Mutating a nanobody against a DUF3644 domain-containing protein

The target is a DUF3644 domain-containing protein from Actinomycetes, and the sequence used here may be a single domain of it. The binder is a nanobody (VHH) of 126 residues.

Target sequence: MPRESYNVRILRSKAIASLRTGVAAFNGLDDDARTTTVLLHLQHAFEMLLKAILEAKKDAGVFDKRTQKSISLERAINRCQQIGAVKLTDEEAGVIRHLDAMRDAEQHWHLVVDEGLLYHNARTAVTLFDDLLQRVFSENLSDHIPK

Starting nanobody: EVQLLESGGGLVQAGDSLRLSCAASGRFFSNLIMGWFRQAPGKEREFVAAIIWISGIAYYADSVKGRFTISRDNAKNTVYLQMNSLKPEDTAIYYCAALVIYDDDDDGRRRKKEYWGQGTQVTVSS

Here is the predicted structure of the unmutated complex.
Amino acid sequence: MPRESYNVRILRSKAIASLRTGVAAFNGLDDDARTTTVLLHLQHAFEMLLKAILEAKKDAGVFDKRTQKSISLERAINRCQQIGAVKLTDEEAGVIRHLDAMRDAEQHWHLVVDEGLLYHNARTAVTLFDDLLQRVFSENLSDHIPK
Amino acid sequence: EVQLLESGGGLVQAGDSLRLSCAASGRFFSNLIMGWFRQAPGKEREFVAAIIWISGIAYYADSVKGRFTISRDNAKNTVYLQMNSLKPEDTAIYYCAALVIYDDDDDGRRRKKEYWGQGTQVTVSS
């Protein structure tokens, strides 16, 4: 395995931790905030993962060192589509953007997301997350997530 | 910079159907969500239906499920609300709304912008 920076390891660890939290919330018995928790943590997982990918590929825009602000999810998606070594496709970007839009609709318009719809999108998101982990970091999500 | 133009309101009888349209002009954004809200006299504005533009997935208030259908036409940047089996309690001003979430090019901050139409009256007589 190539050596990776501390920042890449931390961002990837945060991404996996957030994914685990989202999956656990989805499978848990607590219904009070299940949809909110799943959407929040899955979206955050992708934000951290894409930042880890950009840092691993030495993209200069991941963190603004002067302001201490990191790149937004939308900008991270766009940059990952433009880096040939990552090859984030239009379809894959669409999965992430849809998840982000579901979270925004629930947050800003207080829409109730259907359980079946949440199920489908969460499974699709987890599959993509695993694909990106393997594609960029040669890791399998199964090594980090309870079955 | 998004402008919303509603049309299709009117006076109908209970049991009738009516189709509302909302044309959006301006720049289309990847995180565009469009929807319909309504406000009856003396009541708070309430959610009716919404559609996530990129996927076409729709959401409905419980009071309209099975009777109303939201849809989109990508070529015309237009959303529709098909209202079937109308009831007197559906009487309200119907507002088209758009929620646009984007990153500010200058500072990268995530920003939310809501756009609202002027409303169109729907009146359902018994």

The site is mostly helical. It includes the target's charged E74, R75, R97, D100, R103 and D104, the rings of H98, H108 and W109, and nonpolar A101, M102, A105 and L117. Loops contribute K69, S72, L111 and V113.

All structures and binding effects described here are computed, not measured. Residues are numbered sequentially along each chain, without an antibody numbering scheme. Mutations are always in the nanobody, and each mutant is made from and compared with the working design, the best so far.

1. I52V + I57F is predicted to be tolerated, with no real gain. In CDR2, I52 lies against target H98, A101 and M102, and the shorter valine keeps only A101. F57 covers target H98 and L117 as isoleucine does, so this position appears to have room for a ring. The working design is unchanged.

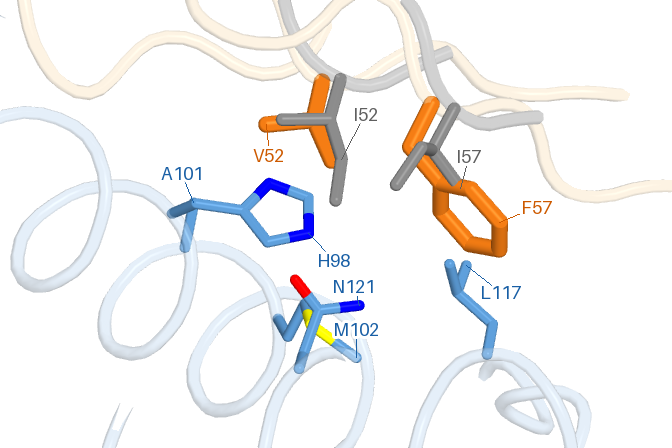
I52V and I57F near target H98, A101, M102 and L117, with old side chains in gray, new ones in orange and target residues in blue. These views use one predicted model apiece and draw its polar contacts as dashes; the discussion ignores those that don't recur across predictions.

2. M34V + I57S is computed to be neutral. Position 34 in CDR1 only grazes target W109 with either side chain. S57 trades nonpolar contact with target H98 and L117 for a hydrogen bond to H98, which may compensate. Neither mutation is kept.

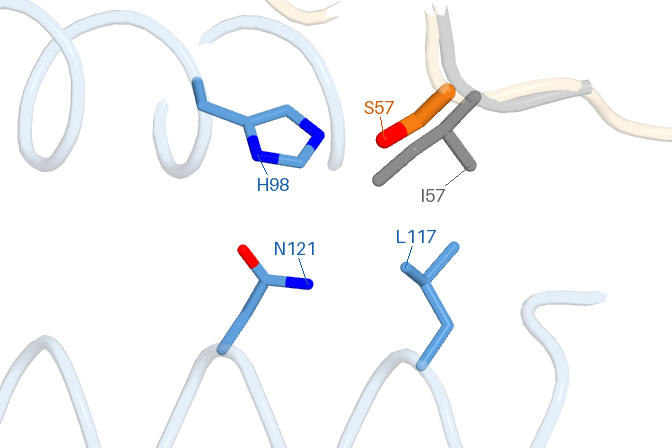
I57S beside target H98, L117 and N121.

3. I33R + D103P + R110Q is predicted to bind worse. The mutant cannot be placed reliably, so only the old contacts offer clues. I33 in CDR1 rests against target A105 and W109, an awkward setting for a charge. In CDR3, D103 hydrogen-bonds to target S72, and R110 forms salt bridges with target D100 and D104, which neutral glutamine cannot do. Any of these mutations could be responsible.

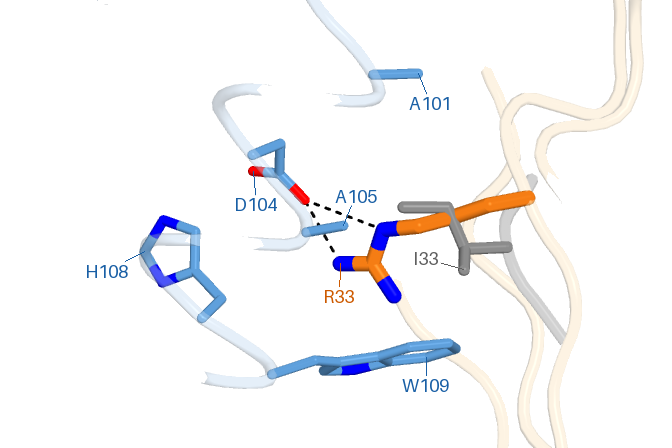
I33R among target A101, D104, A105, H108 and W109.

4. For I52R + L99M, the predicted effect is severely damaging, and the model finds no dependable binding mode. Arginine brings a long, charged side chain to the spot where I52 meets target H98, A101 and M102. Methionine is a milder replacement for CDR3's L99, which lies against target H108 and W109. Chemistry makes I52R the likelier cause.

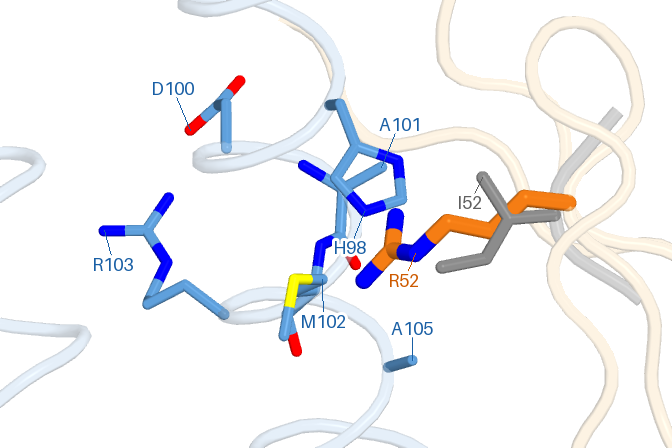
I52R near target H98, A101 and M102, with the mutant laid onto the earlier design's pose.

5. I54T + L99M + K112W is predicted to bind about as well as the working design and is not kept. M99 preserves the contacts with target H108 and W109, which supports blaming I52R in the previous mutant. In CDR3, W112 still touches target H108 and adds a hydrogen bond to it. However, T54 in CDR2 loses hold of target R97, and nanobody N31 loses its hydrogen bond to target D100, so gains and losses may cancel.

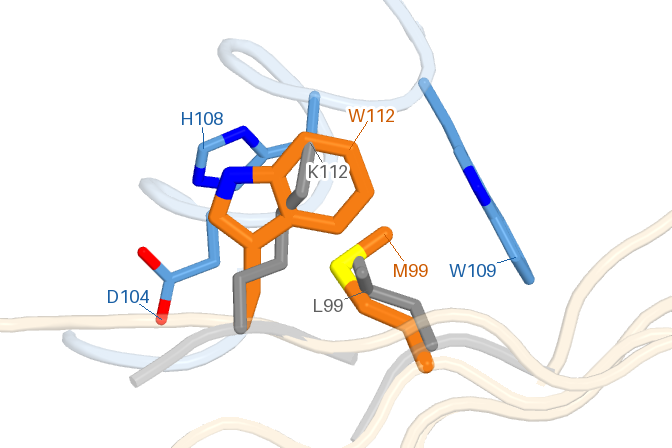
L99M and K112W with target D104, H108 and W109.

6. M34I + D103Q + D106E leaves predicted binding essentially unchanged. Q103 gives up the hydrogen bond to target S72 but stays against that residue and bonds to the backbone of target L73. Position 34 still only brushes target W109, and position 106 in CDR3 makes no lasting contact as either acid. The working design stands.

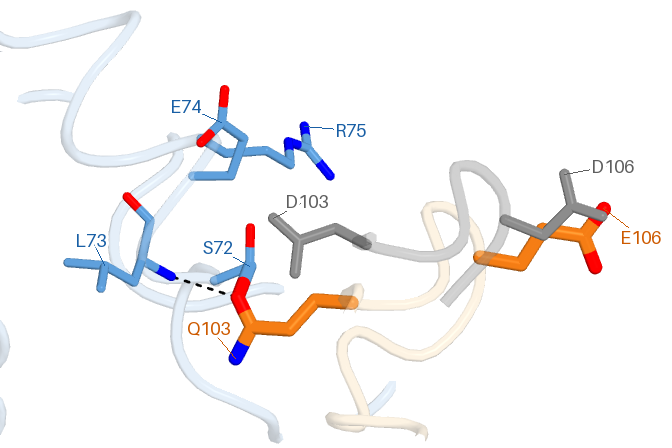
D103Q and D106E near target S72, L73, E74 and R75.

7. I54V + I101T is computed to be favorable and becomes the working design. V54 touches target H98 as well as R97. In CDR3, T101 replaces simple contact with target D104 by a hydrogen bond, a hydroxyl being a natural partner for a carboxylate. Nanobody L99 also reaches that aspartate, and nanobody K112 forms a salt bridge with it, although this brings the lysine near target R103. Better pairing with target D104 plausibly helps, but this mutant cannot separate the two mutations.

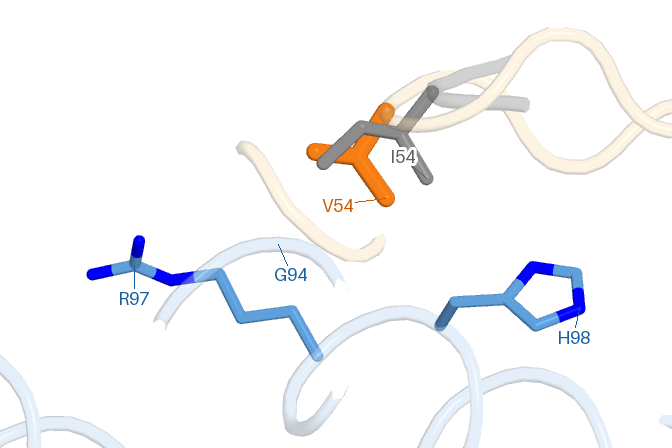
I54V beside target G94, R97 and H98.

8. V54I + R109G is predicted to be tolerated, without improving on the working design. Restoring I54 loses the contact with target H98, while G109 in CDR3 removes a positive charge near target K69. Nanobody D105 loses a backbone hydrogen bond to target R66 and moves toward target T67 and the similarly charged D64. The result hints that V54 is not essential to the preceding gain, though R109G could mask a loss.

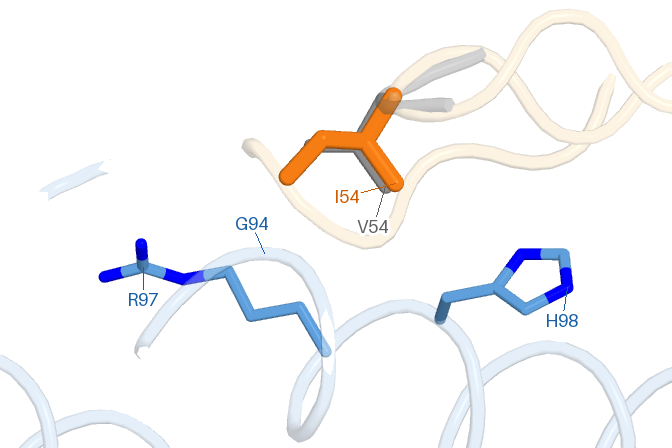
V54I with target G94, R97 and H98.

9. I52L + L99K + D103T is computed to be unfavorable. L52 keeps target A101 but loses H98 and M102. K99 hydrogen-bonds to the backbone of target H108 and still touches W109, but no longer lies against target D104 or H108. T103 touches target S72 without a hydrogen bond. Nanobody F47 gains contact with target W109, while nanobody I33, Y59 and A97 lose target A101, L117 and W109, respectively. A looser nonpolar fit is a reasonable explanation.

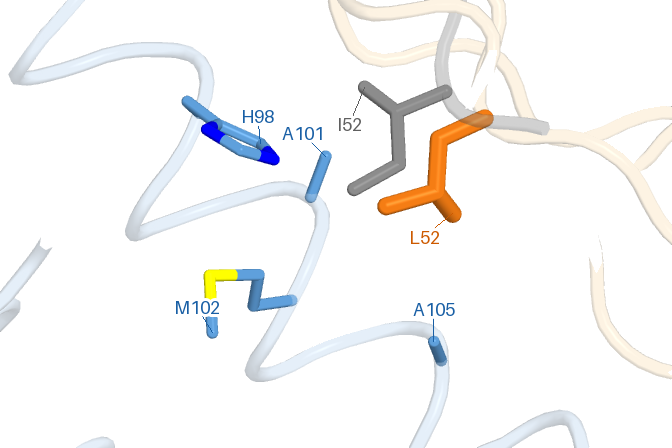
I52L among target H98, A101, M102 and A105.

10. V54I + D105E + R109G is computed to make no appreciable difference and is set aside. I54 again loses target H98, and G109 again removes the charge near target K69. In CDR3, E105 lacks the old backbone hydrogen bond to target R66 and only skims R75, which nanobody D103 now touches. This stretch of CDR3 seems able to rearrange at little cost.

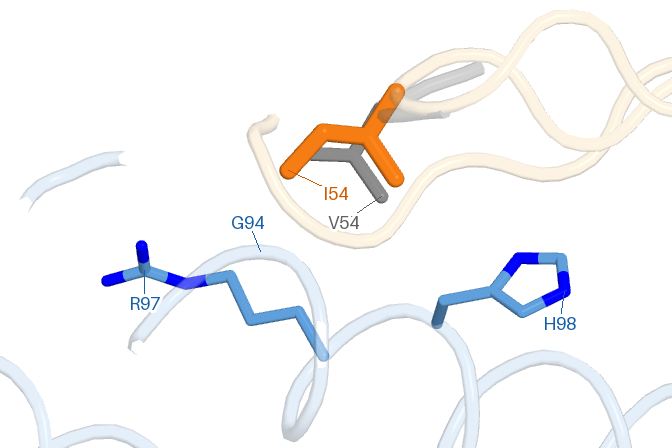
V54I next to target G94, R97 and H98.

11. Y59R + D106V is predicted to bind far worse, and no trustworthy complex emerges. Y59 in CDR2 spreads its ring over target L111, V113 and L117, a hydrophobic patch that offers little to a charged arginine. Nanobody D106 makes only glancing contact with target R66 and T67, so losing the tyrosine is the more probable cause.

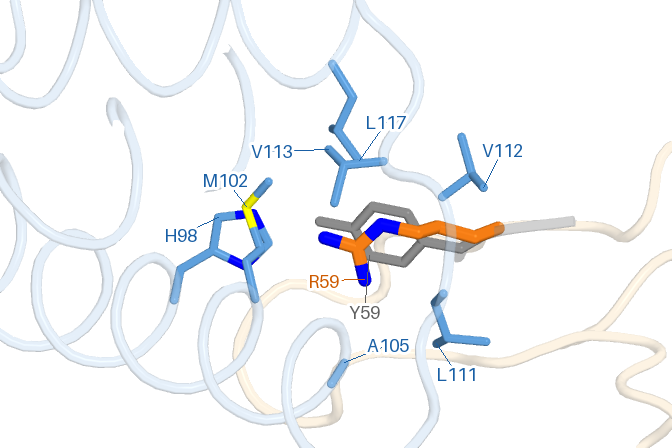
Y59R near target M102, L111, V113 and L117.

12. G35Y + D103E is computed to be strongly unfavorable, with no reliable placement on the target. G35 in CDR1 sits at the edge of contact with target W109, where a tyrosine ring may not fit. E103 keeps the charge of the aspartate that hydrogen-bonds to target S72 and is only one carbon longer. Crowding at position 35 is the more natural suspect.

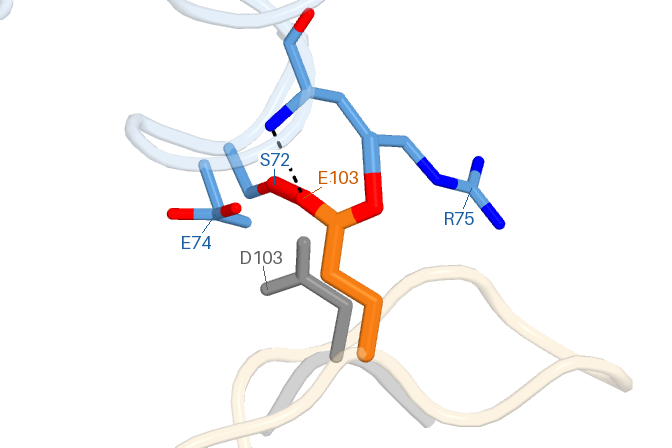
D103E beside target S72, E74 and R75.

13. S55Y + Y59K is predicted to be highly damaging, and its position on the target is again uncertain. In CDR2, the small S55 touches and hydrogen-bonds to target H98, an arrangement that a bulky tyrosine may disrupt. Lysine, like arginine earlier, puts a charge in place of the ring covering target L111, V113 and L117. Either mutation, or both, could explain the loss.

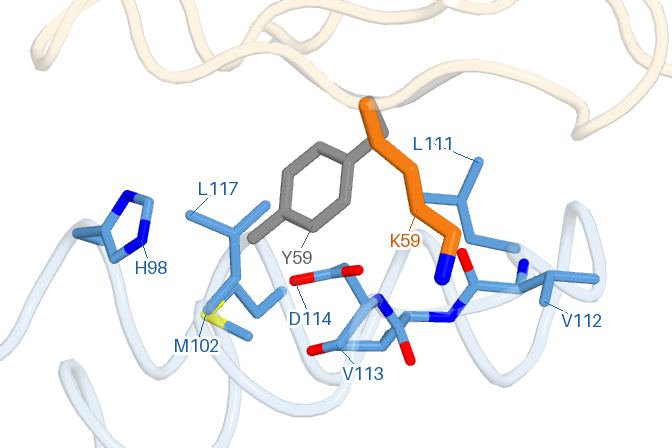
Y59K near target L111, V113 and L117, with the mutant laid onto the earlier design's pose.

14. I33V + D103E is predicted to be advantageous, and both mutations are carried forward. V33 retains target A101, A105 and W109 but withdraws from target D104, perhaps sparing that charge a nonpolar neighbor. E103 touches target S72 without the hydrogen bond. Nanobody D105 loses its backbone bond to target R66, and nanobody R109 moves away from the like charge of target K69. The contacts do not clearly explain the gain, but the presence of E103 points to G35Y as the problem in mutant 12.

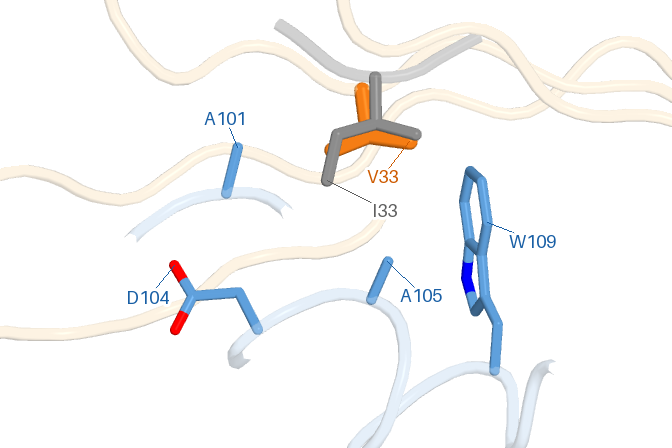
I33V among target A101, D104, A105 and W109.

15. The mutant G35F + I52H is predicted to bind worse. F35 reaches target W109 and L111, but H52 keeps only target A101, and the nanobody shifts. Its S30 loses a hydrogen bond to target E74, while its V33 and A50 lose target A105 and W109, respectively. Together with G35Y, this suggests that a ring at position 35 displaces the binder, although H52 may contribute.

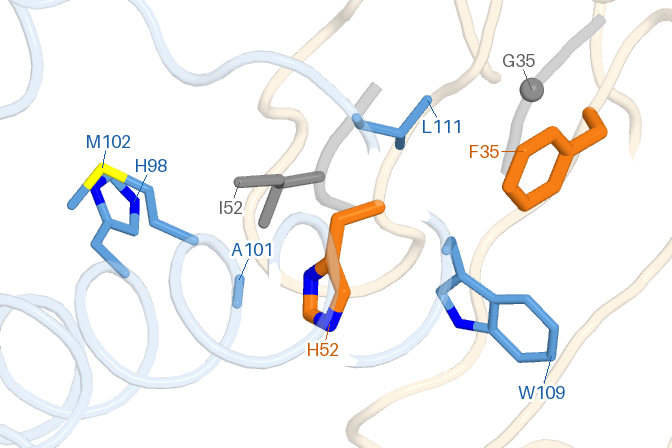
I52H and G35F with target H98, A101, M102, W109 and L111.

16. S30R + I57V + K112V is computed to be favorable and replaces the working design. In CDR1, R30 exchanges serine's hydrogen bond to target E74 for a salt bridge and also lies along target R97, despite their like charges. V57 keeps target H98 and L117. V112 touches target H108, giving up both lysine's salt bridge with target D104 and its proximity to target R103. The nanobody shifts, bringing its F29 onto target E74 and taking its I52 off target M102. The new salt bridge may help, but no mutation is tested alone.

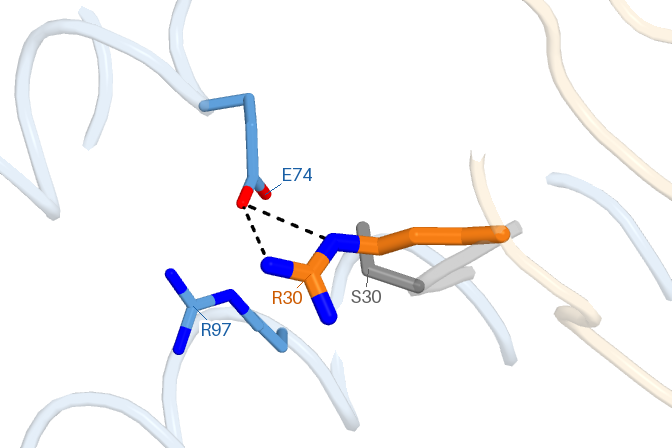
S30R with target E74 and R97, the old binder laid onto the new pose.

17. For S55E + Y59G, the computed effect is very unfavorable. E55 still touches target H98 but loses the hydrogen bond. Y59 covers target M102 and L117 in the working design, whereas glycine has no side chain and scarcely reaches target L111. Nanobody I52 slips from target A101 to M102, and nanobody V54 meets target G94. No charge is added at position 59 this time, suggesting that the ring itself matters, though S55E may share the blame.

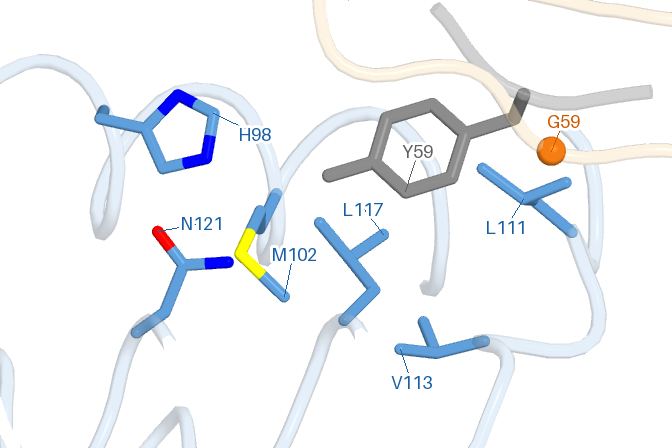
Y59G near target H98, M102, L111, V113 and L117.

18. V57L + A97L + L99E is predicted to bind much worse and yields no convincing complex. A97 in CDR3 sits against target W109, where leucine may be too large. E99 puts a negative charge in place of the leucine lying against target A105, H108 and W109, close to the acidic target D104. Position 57 has accepted varied side chains, so V57L is the least likely cause.

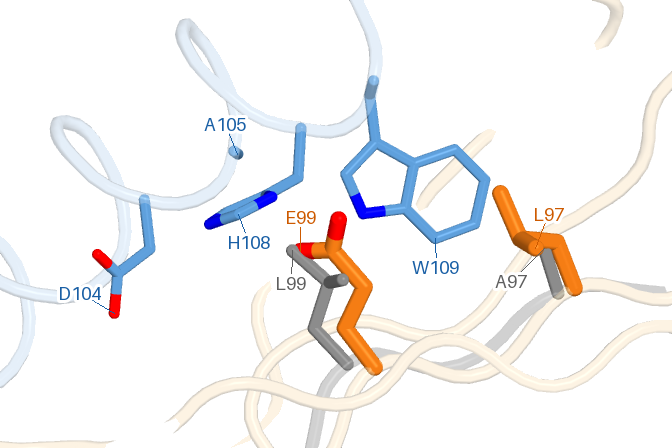
L99E and A97L with target D104, A105, H108 and W109.

The best design is mutant 16, which carries S30R + I33V + I54V + I57V + I101T + D103E + K112V relative to the start. It is predicted to bind far better than the starting nanobody, with moderate confidence in the modelled interface.

Final nanobody: EVQLLESGGGLVQAGDSLRLSCAASGRFFRNLVMGWFRQAPGKEREFVAAIIWVSGVAYYADSVKGRFTISRDNAKNTVYLQMNSLKPEDTAIYYCAALVTYEDDDDGRRRVKEYWGQGTQVTVSS

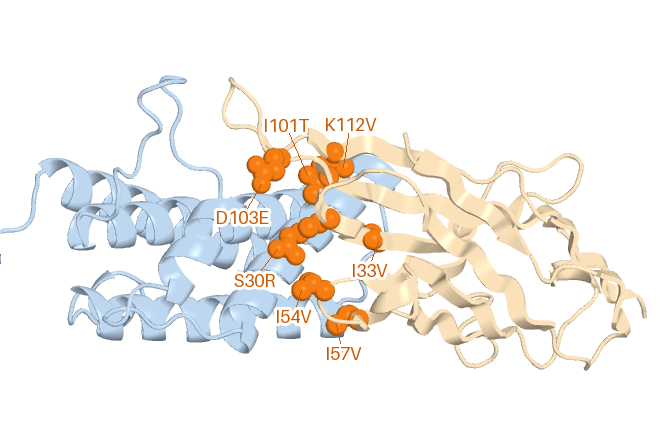
The final complex, with the target in pale blue, the nanobody in pale orange and side chains that differ from the start as orange spheres.

The predictions favor a close, mostly nonpolar fit around target W109, supplied by nanobody V33, F37, A50, A97 and L99, with E114 providing a hydrogen bond. Position 35 is best left as glycine and position 97 as alanine, while position 99 accepts leucine or methionine. In CDR2, they favor isoleucine or valine at 52 against target A101, a small hydrogen-bonding serine at 55 beside target H98, and tyrosine at 59 over target M102 and L117. Positions 54 and 57 are more forgiving.

Around this core, the favored design pairs nanobody R30 with target E74 and nanobody R110 with target D100 and D104. Nanobody V112 meets target H108, and the nanobody's own D104 hydrogen-bonds to target S72. T101 and E103 arrive in improved mutants but make no clear contact in the final model.

The predictions argue against charges at nanobody positions 33, 52, 59 and 99, added bulk at 35, 55 and 97, and removal of the ring at 59. Because every mutant combines mutations, these preferences are inferences from the series as a whole.